# A nanobody against an MmcQ/YjbR family DNA-binding protein

The starting design was a 118-residue nanobody set against a largely helical surface of its target, an MmcQ/YjbR family DNA-binding protein from Pseudomonadota.

Target sequence: MTFDDVRKLTLAWPEVEDGTSYGTSALKVRKKMLARLKEDGDSLVMPGIPADERDMLVASQPKVFYFTDHYKDYPMVLIRLSKTKRATVEPLLRRQWRALASKAAVRAFDHSQKS

Starting nanobody: ELQLVESGGGLVQAGGSLTVSCAASGFTSSNYSNHWSRQAPGKERELVATIISSGKIHYADTVKGRFTISRDNAKNTLYLQMNSLKPEDTAMYYCARLDFDRGLEIYWGQGTQVTVSG

Computed backbone of the complex, before any changes:
Amino acid sequence: MTFDDVRKLTLAWPEVEDGTSYGTSALKVRKKMLARLKEDGDSLVMPGIPADERDMLVASQPKVFYFTDHYKDYPMVLIRLSKTKRATVEPLLRRQWRALASKAAVRAFDHSQKS
Amino acid sequence: ELQLVESGGGLVQAGGSLTVSCAASGFTSSNYSNHWSRQAPGKERELVATIISSGKIHYADTVKGRFTISRDNAKNTLYLQMNSLKPEDTAMYYCARLDFDRGLEIYWGQGTQVTVSG
């Protein structure tokens, strides 16, 4: 998948806005980062992932998930979008969105999904 | 009910060995990975070892060469053999399962305490 696929997916969710961060495209919820495109044009920077969970993702699918020494102490993971698909990325994005969005927005979204 | 139950923790002298086990029940997914994590007092929980459904294995650098992860698929049981134990291995050891078929849900056990003296 591409970052444009991530944009299409997440901009359909309440309170998601398109923007920039660190000179690249970013998606934000209430001014906080949901995700951003890394300078390589392919990697998604995904905050809100505890270090041990990140390590589990990397150990389980190292072609898809990784981190660099610069991000070692931050609660985040890098995702190679070209090596993965929506089914892998969407749950992580939705979890972060649920954490950042207003309760009203989450409630409205859940009602519209009816599941 | 989906459950992970650890057992086999205890007190062991430095240089000794111990095996901890994790019994899994209720899981039906075929696309998953199994993990051992640990948390020492005052520290963040850290990944110790991973075995994925294909049998591929990863270890943290701090335990590599001393610890062995394995599983018995017939018994739905995950093992961690710990050799050459050090006082810094003292922690609560948690079994975890990452389910790639259920939206990357992580299931955790309650933990088993390993204490290394000396």

All structures and binding effects were computed, not measured. Numbering is sequential along each chain rather than by an antibody scheme.

Target Met56 lay at the center, surrounded by nanobody His35 (CDR1), Leu47 and Trp108 (framework), and Leu98 and Ile106 (CDR3). Framework Arg45 formed a salt bridge with target Asp52. CDR2 rested on target Ala59 and Ser60, while CDR3 extended to target Gln61 and Leu92. Each trial mutated the best design so far, called the parent.

## Trial 1: A96L and I106P

In CDR3, Ala96 grazed target Met56, and Ile106 lay against target Glu53 and Met56. Relative to the parent, the mutations greatly weakened the predicted association. No reliable complex emerged. Proline may have distorted the loop, or leucine may have crowded Met56.

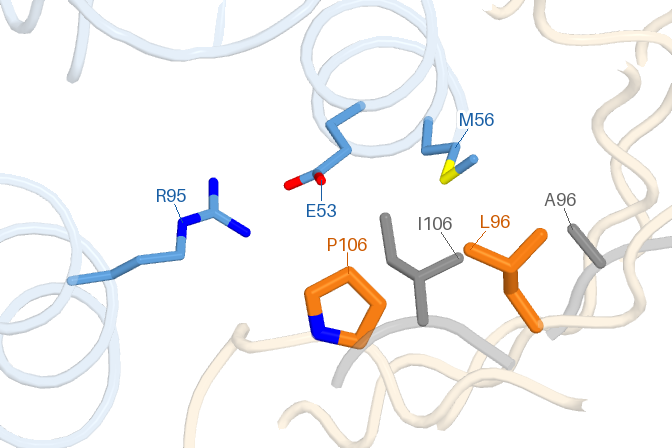
I106P and A96L near target Glu53, Met56 and Arg95, with old side chains gray, new ones orange and target residues blue. The close-ups each come from a single predicted structure, whose polar contacts are dashed; the description keeps to bonds found in a majority of the models.

## Trial 2: L98S and L104W

In CDR3, Leu98 contacted target Met56 and Leu57, and Leu104 contacted target Leu92. Against the parent, predicted binding was roughly a tie, so neither mutation was kept. Ser98 lost its hold, but Trp104 reached all three target residues, perhaps compensating for the missing leucine.

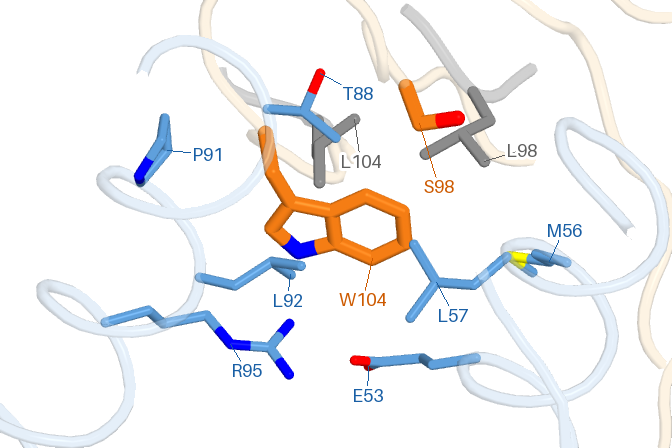
L104W and L98S beside target Met56, Leu57 and Leu92.

## Trial 3: S33R and I106M

Ser33 in CDR1 hydrogen-bonded to target Ser60, while Ile106 met target Glu53 and Met56. Modeling suggested that the mutated binder lost much of its affinity. Its placement became uncertain, possibly because arginine could not fit where serine had made a close polar contact.

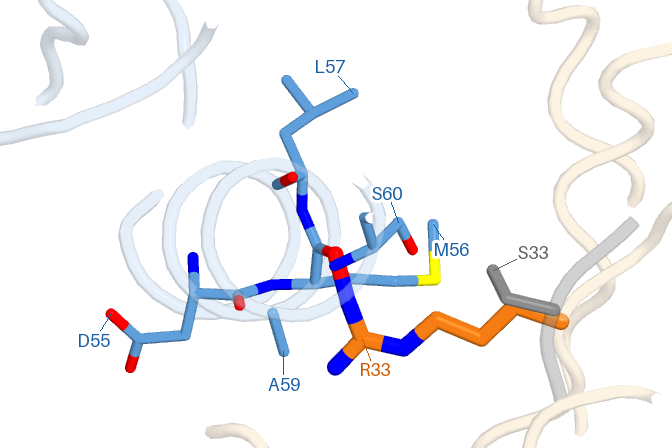
S33R near target Met56, Ala59 and Ser60.

## Trial 4: H35I and F100L

His35 touched target Met56, and Phe100 in CDR3 covered target Ser60 and Gln61. The computed binding verdict was unfavorable. Ile35 still met Met56, but Leu100 held only Gln61, and binder Thr50 and Leu98 slipped off target Ala59 and Met56, respectively. Looser central packing may explain the decline.

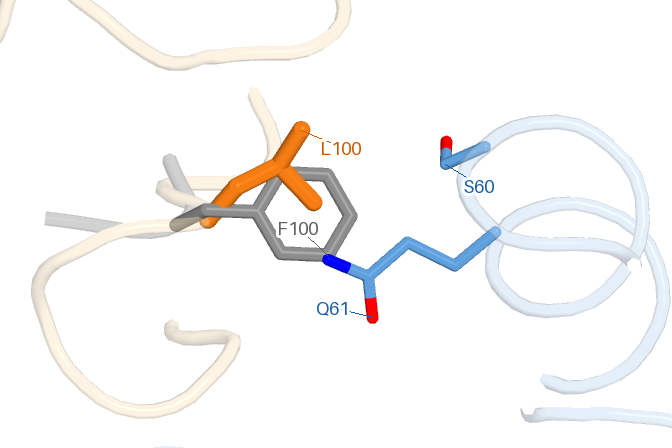
F100L beside target Ser60 and Gln61.

## Trial 5: T50D and I52V

In CDR2, Thr50 rested on target Ala59 and Ile52 on target Ser60. These mutations sharply weakened the modeled association. No dependable structure was obtained, though burying a carboxylate against alanine would plausibly be costly.

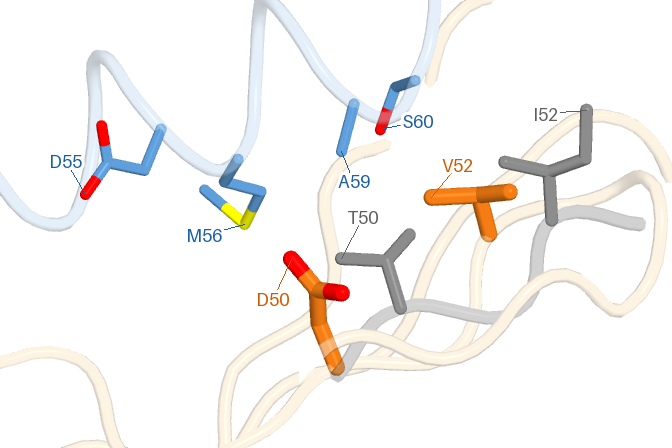
I52V and T50D near target Asp55, Ala59 and Ser60.

## Trial 6: I52T and H58E

Binder Ile52 contacted target Ser60, and His58, also in CDR2, contacted target Ala59. Predicted binding came out about even, and the parent stayed. Both new side chains only skimmed the target, suggesting that the original contacts contributed little.

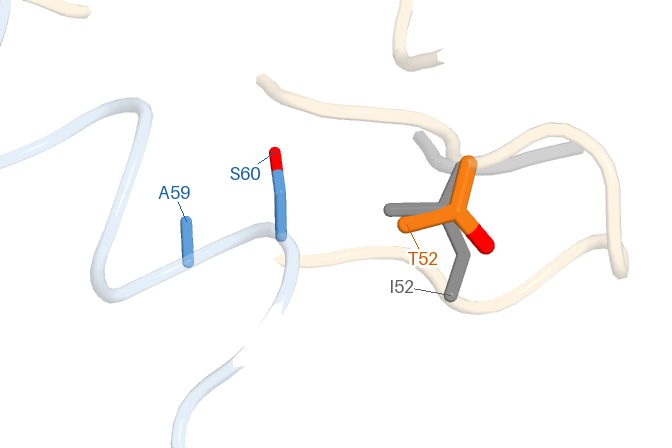
I52T beside target Ala59 and Ser60.

## Trial 7: I52M and L104T

Binder Ile52 and Leu104 touched target Ser60 and Leu92, respectively. Modeling indicated that the binder roughly retained its affinity, and the pair was not adopted. Met52 preserved the Ser60 contact. Thr104 lay against target Thr88 and Leu92 and hydrogen-bonded to the Thr88 backbone, perhaps offsetting its smaller nonpolar surface.

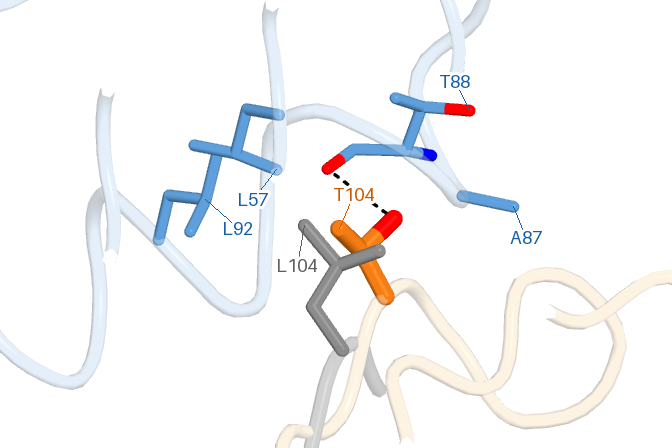
L104T near target Thr88 and Leu92.

## Trial 8: S54D and L98W

Ser54 in CDR2 had no stable contact, whereas Leu98 sat on target Met56 and Leu57. The predicted effect on binding was favorable, and this variant became the parent. Asp54 stayed clear of the target, while Trp98 added target Glu53. Binder Ser37 gained a hydrogen bond to target Asp52, and Arg45 a salt bridge to Glu53, but both had also appeared in the ties of trials 2 and 7. Broader packing by tryptophan may have helped, although neither mutation was tested alone.

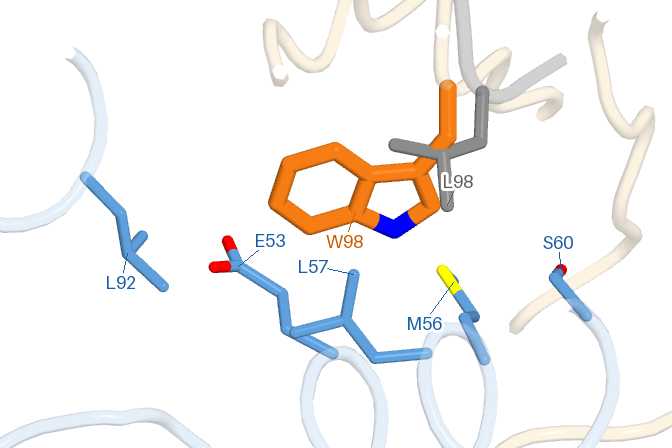
L98W beside target Glu53, Met56 and Leu57.

## Trial 9: I52F and W98D

Binder Ile52 met target Ser60, and Trp98 spanned target Glu53, Met56 and Leu57. Relative to the new parent, the predicted association was far weaker. The complex could not be modeled reliably. Aspartate probably suited neither the nonpolar patch nor the neighboring glutamate, and Phe52 may have added crowding.

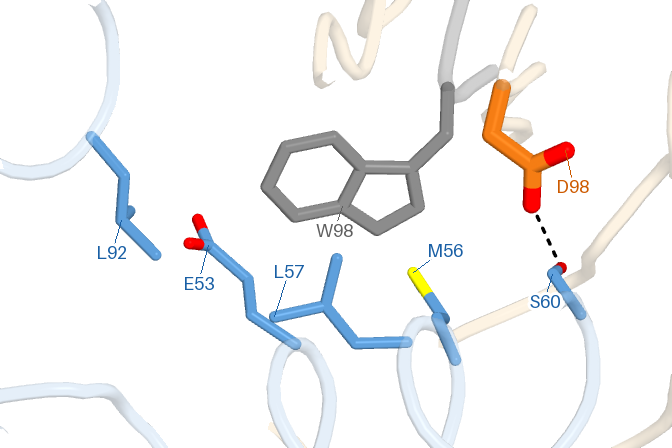
W98D near target Glu53, Met56 and Leu57.

## Trial 10: W98L and F100L

Trp98 covered target Glu53, Met56 and Leu57, with Phe100 over target Ser60 and Gln61. The computed binding comparison was close to a draw, leaving the parent in place. Leu98 held only Leu57, and Leu100 merely brushed the surface. The contacts did not explain why so little changed.

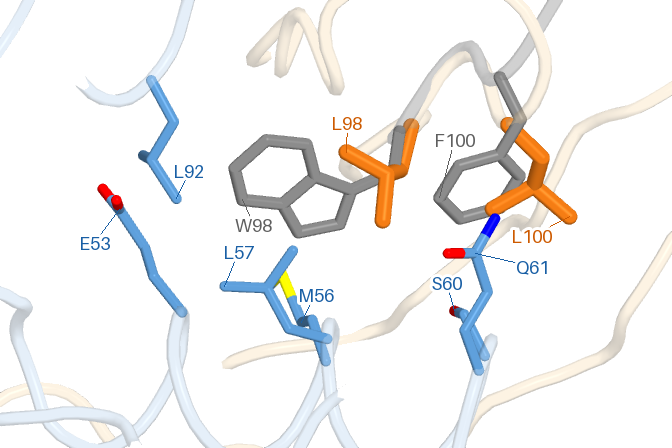
W98L and F100L with target Met56, Leu57, Ser60 and Gln61.

## Trial 11: H58E and L104I

His58 leaned on target Ala59, and Leu104 now sat among target Leu57, Phe65, Thr88 and Leu92. Modeling suggested that the binder gained affinity, and both mutations were carried forward. Glu58 scarcely reached Ala59, while Ile104 kept leucine's partners and added target Pro91. Binder Phe100 also reached Leu57, and Trp108 hydrogen-bonded to target Glu53. Since H58E had been part of a tie, a better fit of the β-branched isoleucine seemed the likelier cause, though it was not isolated.

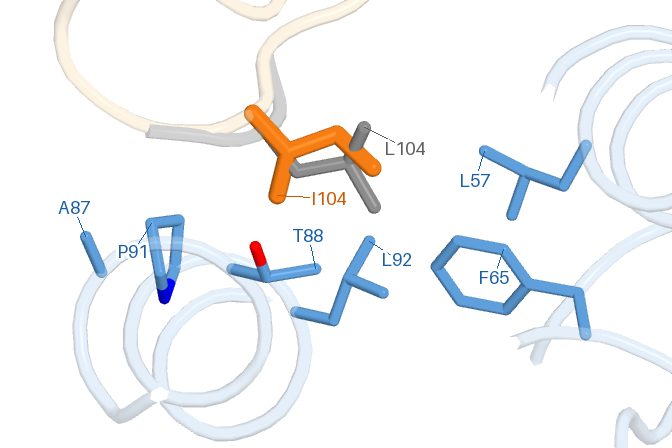
L104I among target Leu57, Phe65, Thr88, Pro91 and Leu92.

## Trial 12: W98L and E105R

Trp98 contacted target Glu53, Met56, Leu57 and Leu92, while Glu105 in CDR3 had no lasting partner. The computed binding verdict was favorable, making this the next parent. Leu98 settled on Met56 and Leu57, Arg105 took over target Pro91 from Ile104, and Ile104 formed a backbone-to-backbone hydrogen bond with target Thr88. Arginine made no salt bridge, so any contribution may have come from packing its long side chain and reseating the loop.

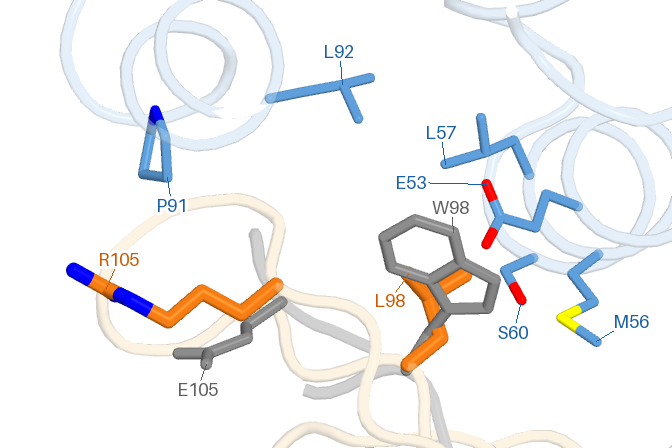
W98L and E105R near target Met56, Leu57 and Pro91.

## Trial 13: I104W and R105V

Ile104 nestled against target Phe65, Thr88 and Leu92, with Arg105 on target Pro91. Replacing both greatly weakened the predicted association. Trp104 additionally reached target Leu57 and Gln61 but lacked the backbone hydrogen bond, Val105 lost Pro91, and binder Phe100 left Gln61. Tryptophan had been tolerated beside Ser98 in trial 2, so any cost of its bulk probably depended on its neighbors.

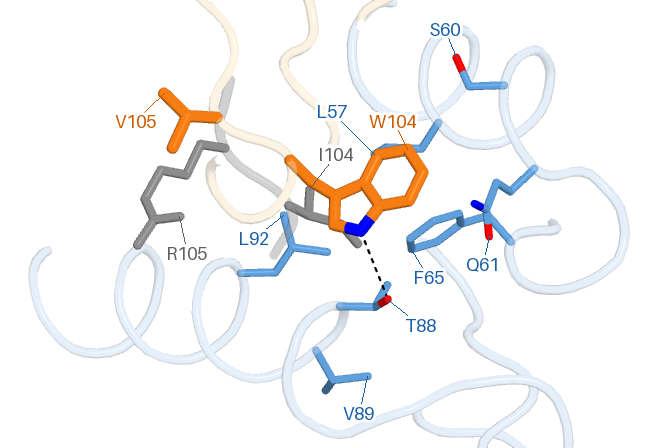
I104W and R105V near target Gln61, Phe65, Thr88 and Leu92.

## Trial 14: H35T and I106N

His35 bordered target Met56, and Ile106 now touched only target Glu53. In predicted binding, the parent held a large advantage. The variant had no trustworthy placement. Shrinking one side chain and making the other polar may have undermined the central packing.

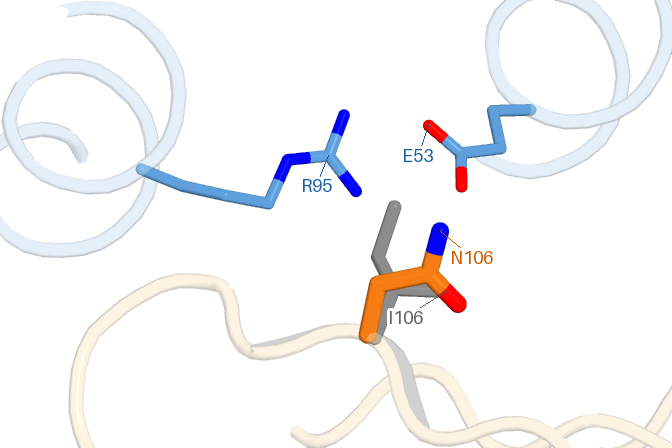
I106N laid onto the parent's pose, with target Glu53 and Arg95.

## Trial 15: I52T and I104F

Binder Ile52 touched target Ser60, and Ile104 held target Phe65, Thr88 and Leu92. Modeling pointed to a large loss of affinity. Thr52 only grazed target Ala59. Phe104 traded Leu92 for target Leu57, its backbone hydrogen bond moved to target Ala87, and Arg105 left target Pro91. With I52T tolerated in trial 6, displacement of CDR3 by the ring seemed more likely responsible.

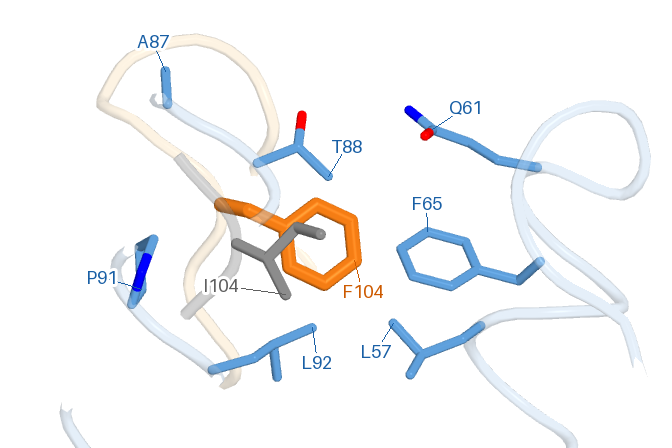
I104F among target Phe65, Ala87, Thr88 and Leu92.

## Trial 16: E58M and L98G

Glu58 lightly brushed target Ala59, and Leu98 covered target Met56 and Leu57. The predicted effect on binding was strongly unfavorable. Met58 made closer contact with Ala59, but Gly98 engaged nothing. Unlike in trial 2, no Trp104 was there to fill in, so the nonpolar patch was probably left poorly covered.

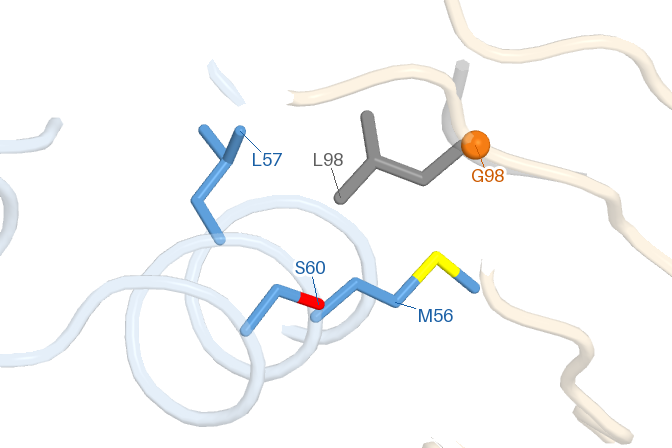
L98G beside target Met56, Leu57 and Ser60.

## Trial 17: E58P and F100L

Glu58 hardly reached target Ala59, while Phe100 lay over target Ser60 and Gln61. The mutations left the modeled association about unchanged and were not kept. Pro58 made no stable contact, Leu100 retained Gln61, and Leu98 lost target Met56. Binder Ile52 picked up Ala59, perhaps making up some of the difference.

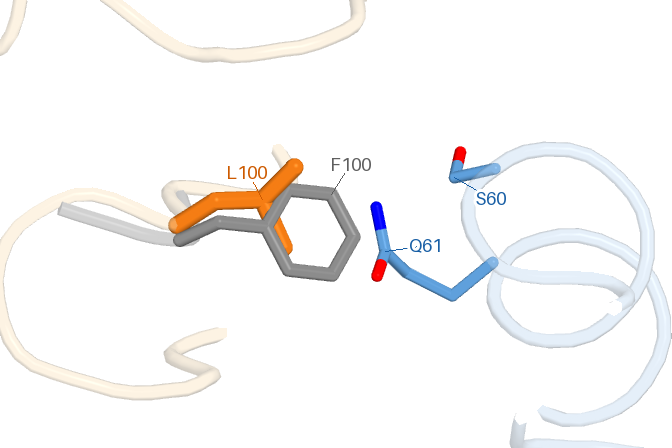
F100L near target Ser60 and Gln61.

## Trial 18: I52V and G103Y

Binder Ile52 rested on target Ser60, and Gly103 in CDR3 skimmed target Ala87, Thr88 and Pro91. The advantage in predicted binding went to the parent. Val52 kept Ser60 and Tyr103 lay against Ala87 and Pro91, but Ile104 lost its hydrogen bond and replaced Arg105 on Pro91. Glycine may have been what let the backbone approach Thr88 closely.

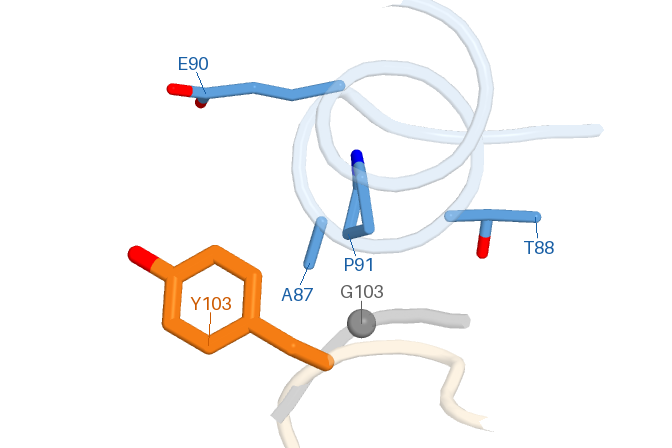
G103Y beside target Ala87, Thr88 and Pro91.

## The final design: S54D, H58E, L104I and E105R

The best design came from trial 12, with position 98 back at its original leucine. Its interface was modeled with confidence, and its predicted binding was far better than that of the starting design.

Final nanobody: ELQLVESGGGLVQAGGSLTVSCAASGFTSSNYSNHWSRQAPGKERELVATIISDGKIEYADTVKGRFTISRDNAKNTLYLQMNSLKPEDTAMYYCARLDFDRGIRIYWGQGTQVTVSG

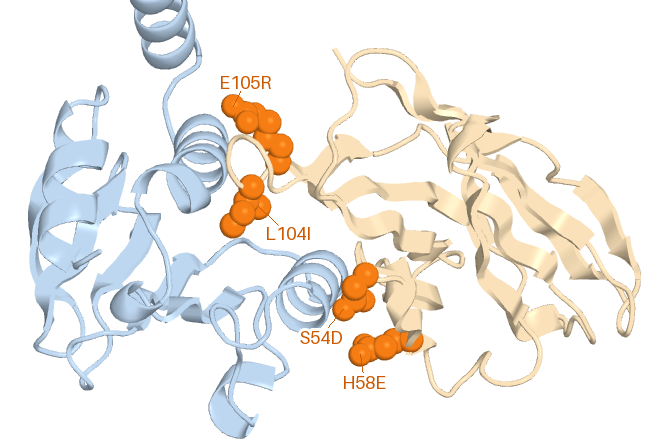
The final complex, with the target pale blue, the binder pale orange and side chains that differ from the start as orange spheres.

## What this target wants from a binder

The predictions favored nonpolar cover over target Met56 and Leu57, supplied by leucine or tryptophan at binder position 98, with His35, Leu47, Ala96 and Trp108 surrounding the methionine. The target's acidic Asp52 and Glu53 were met by a positive charge and hydrogen-bond donors from framework Arg45, Ser37 and Trp108, none of which was varied.

At the target patch of Phe65, Thr88, Pro91 and Leu92, the models preferred a closely fitting CDR3: glycine at 103, isoleucine at 104 with its backbone bonded to Thr88, and arginine at 105 along Pro91. Binder positions 52, 58 and 100 appeared more forgiving.

The predictions argued against aromatic residues at 103 or 104 once that loop was seated, and against glycine or aspartate at 98. They also favored leaving binder Ser33, His35, Thr50, Ala96 and Ile106 alone, since every variant altering them fared worse. Because mutations came in pairs, these single-position preferences remain inferences.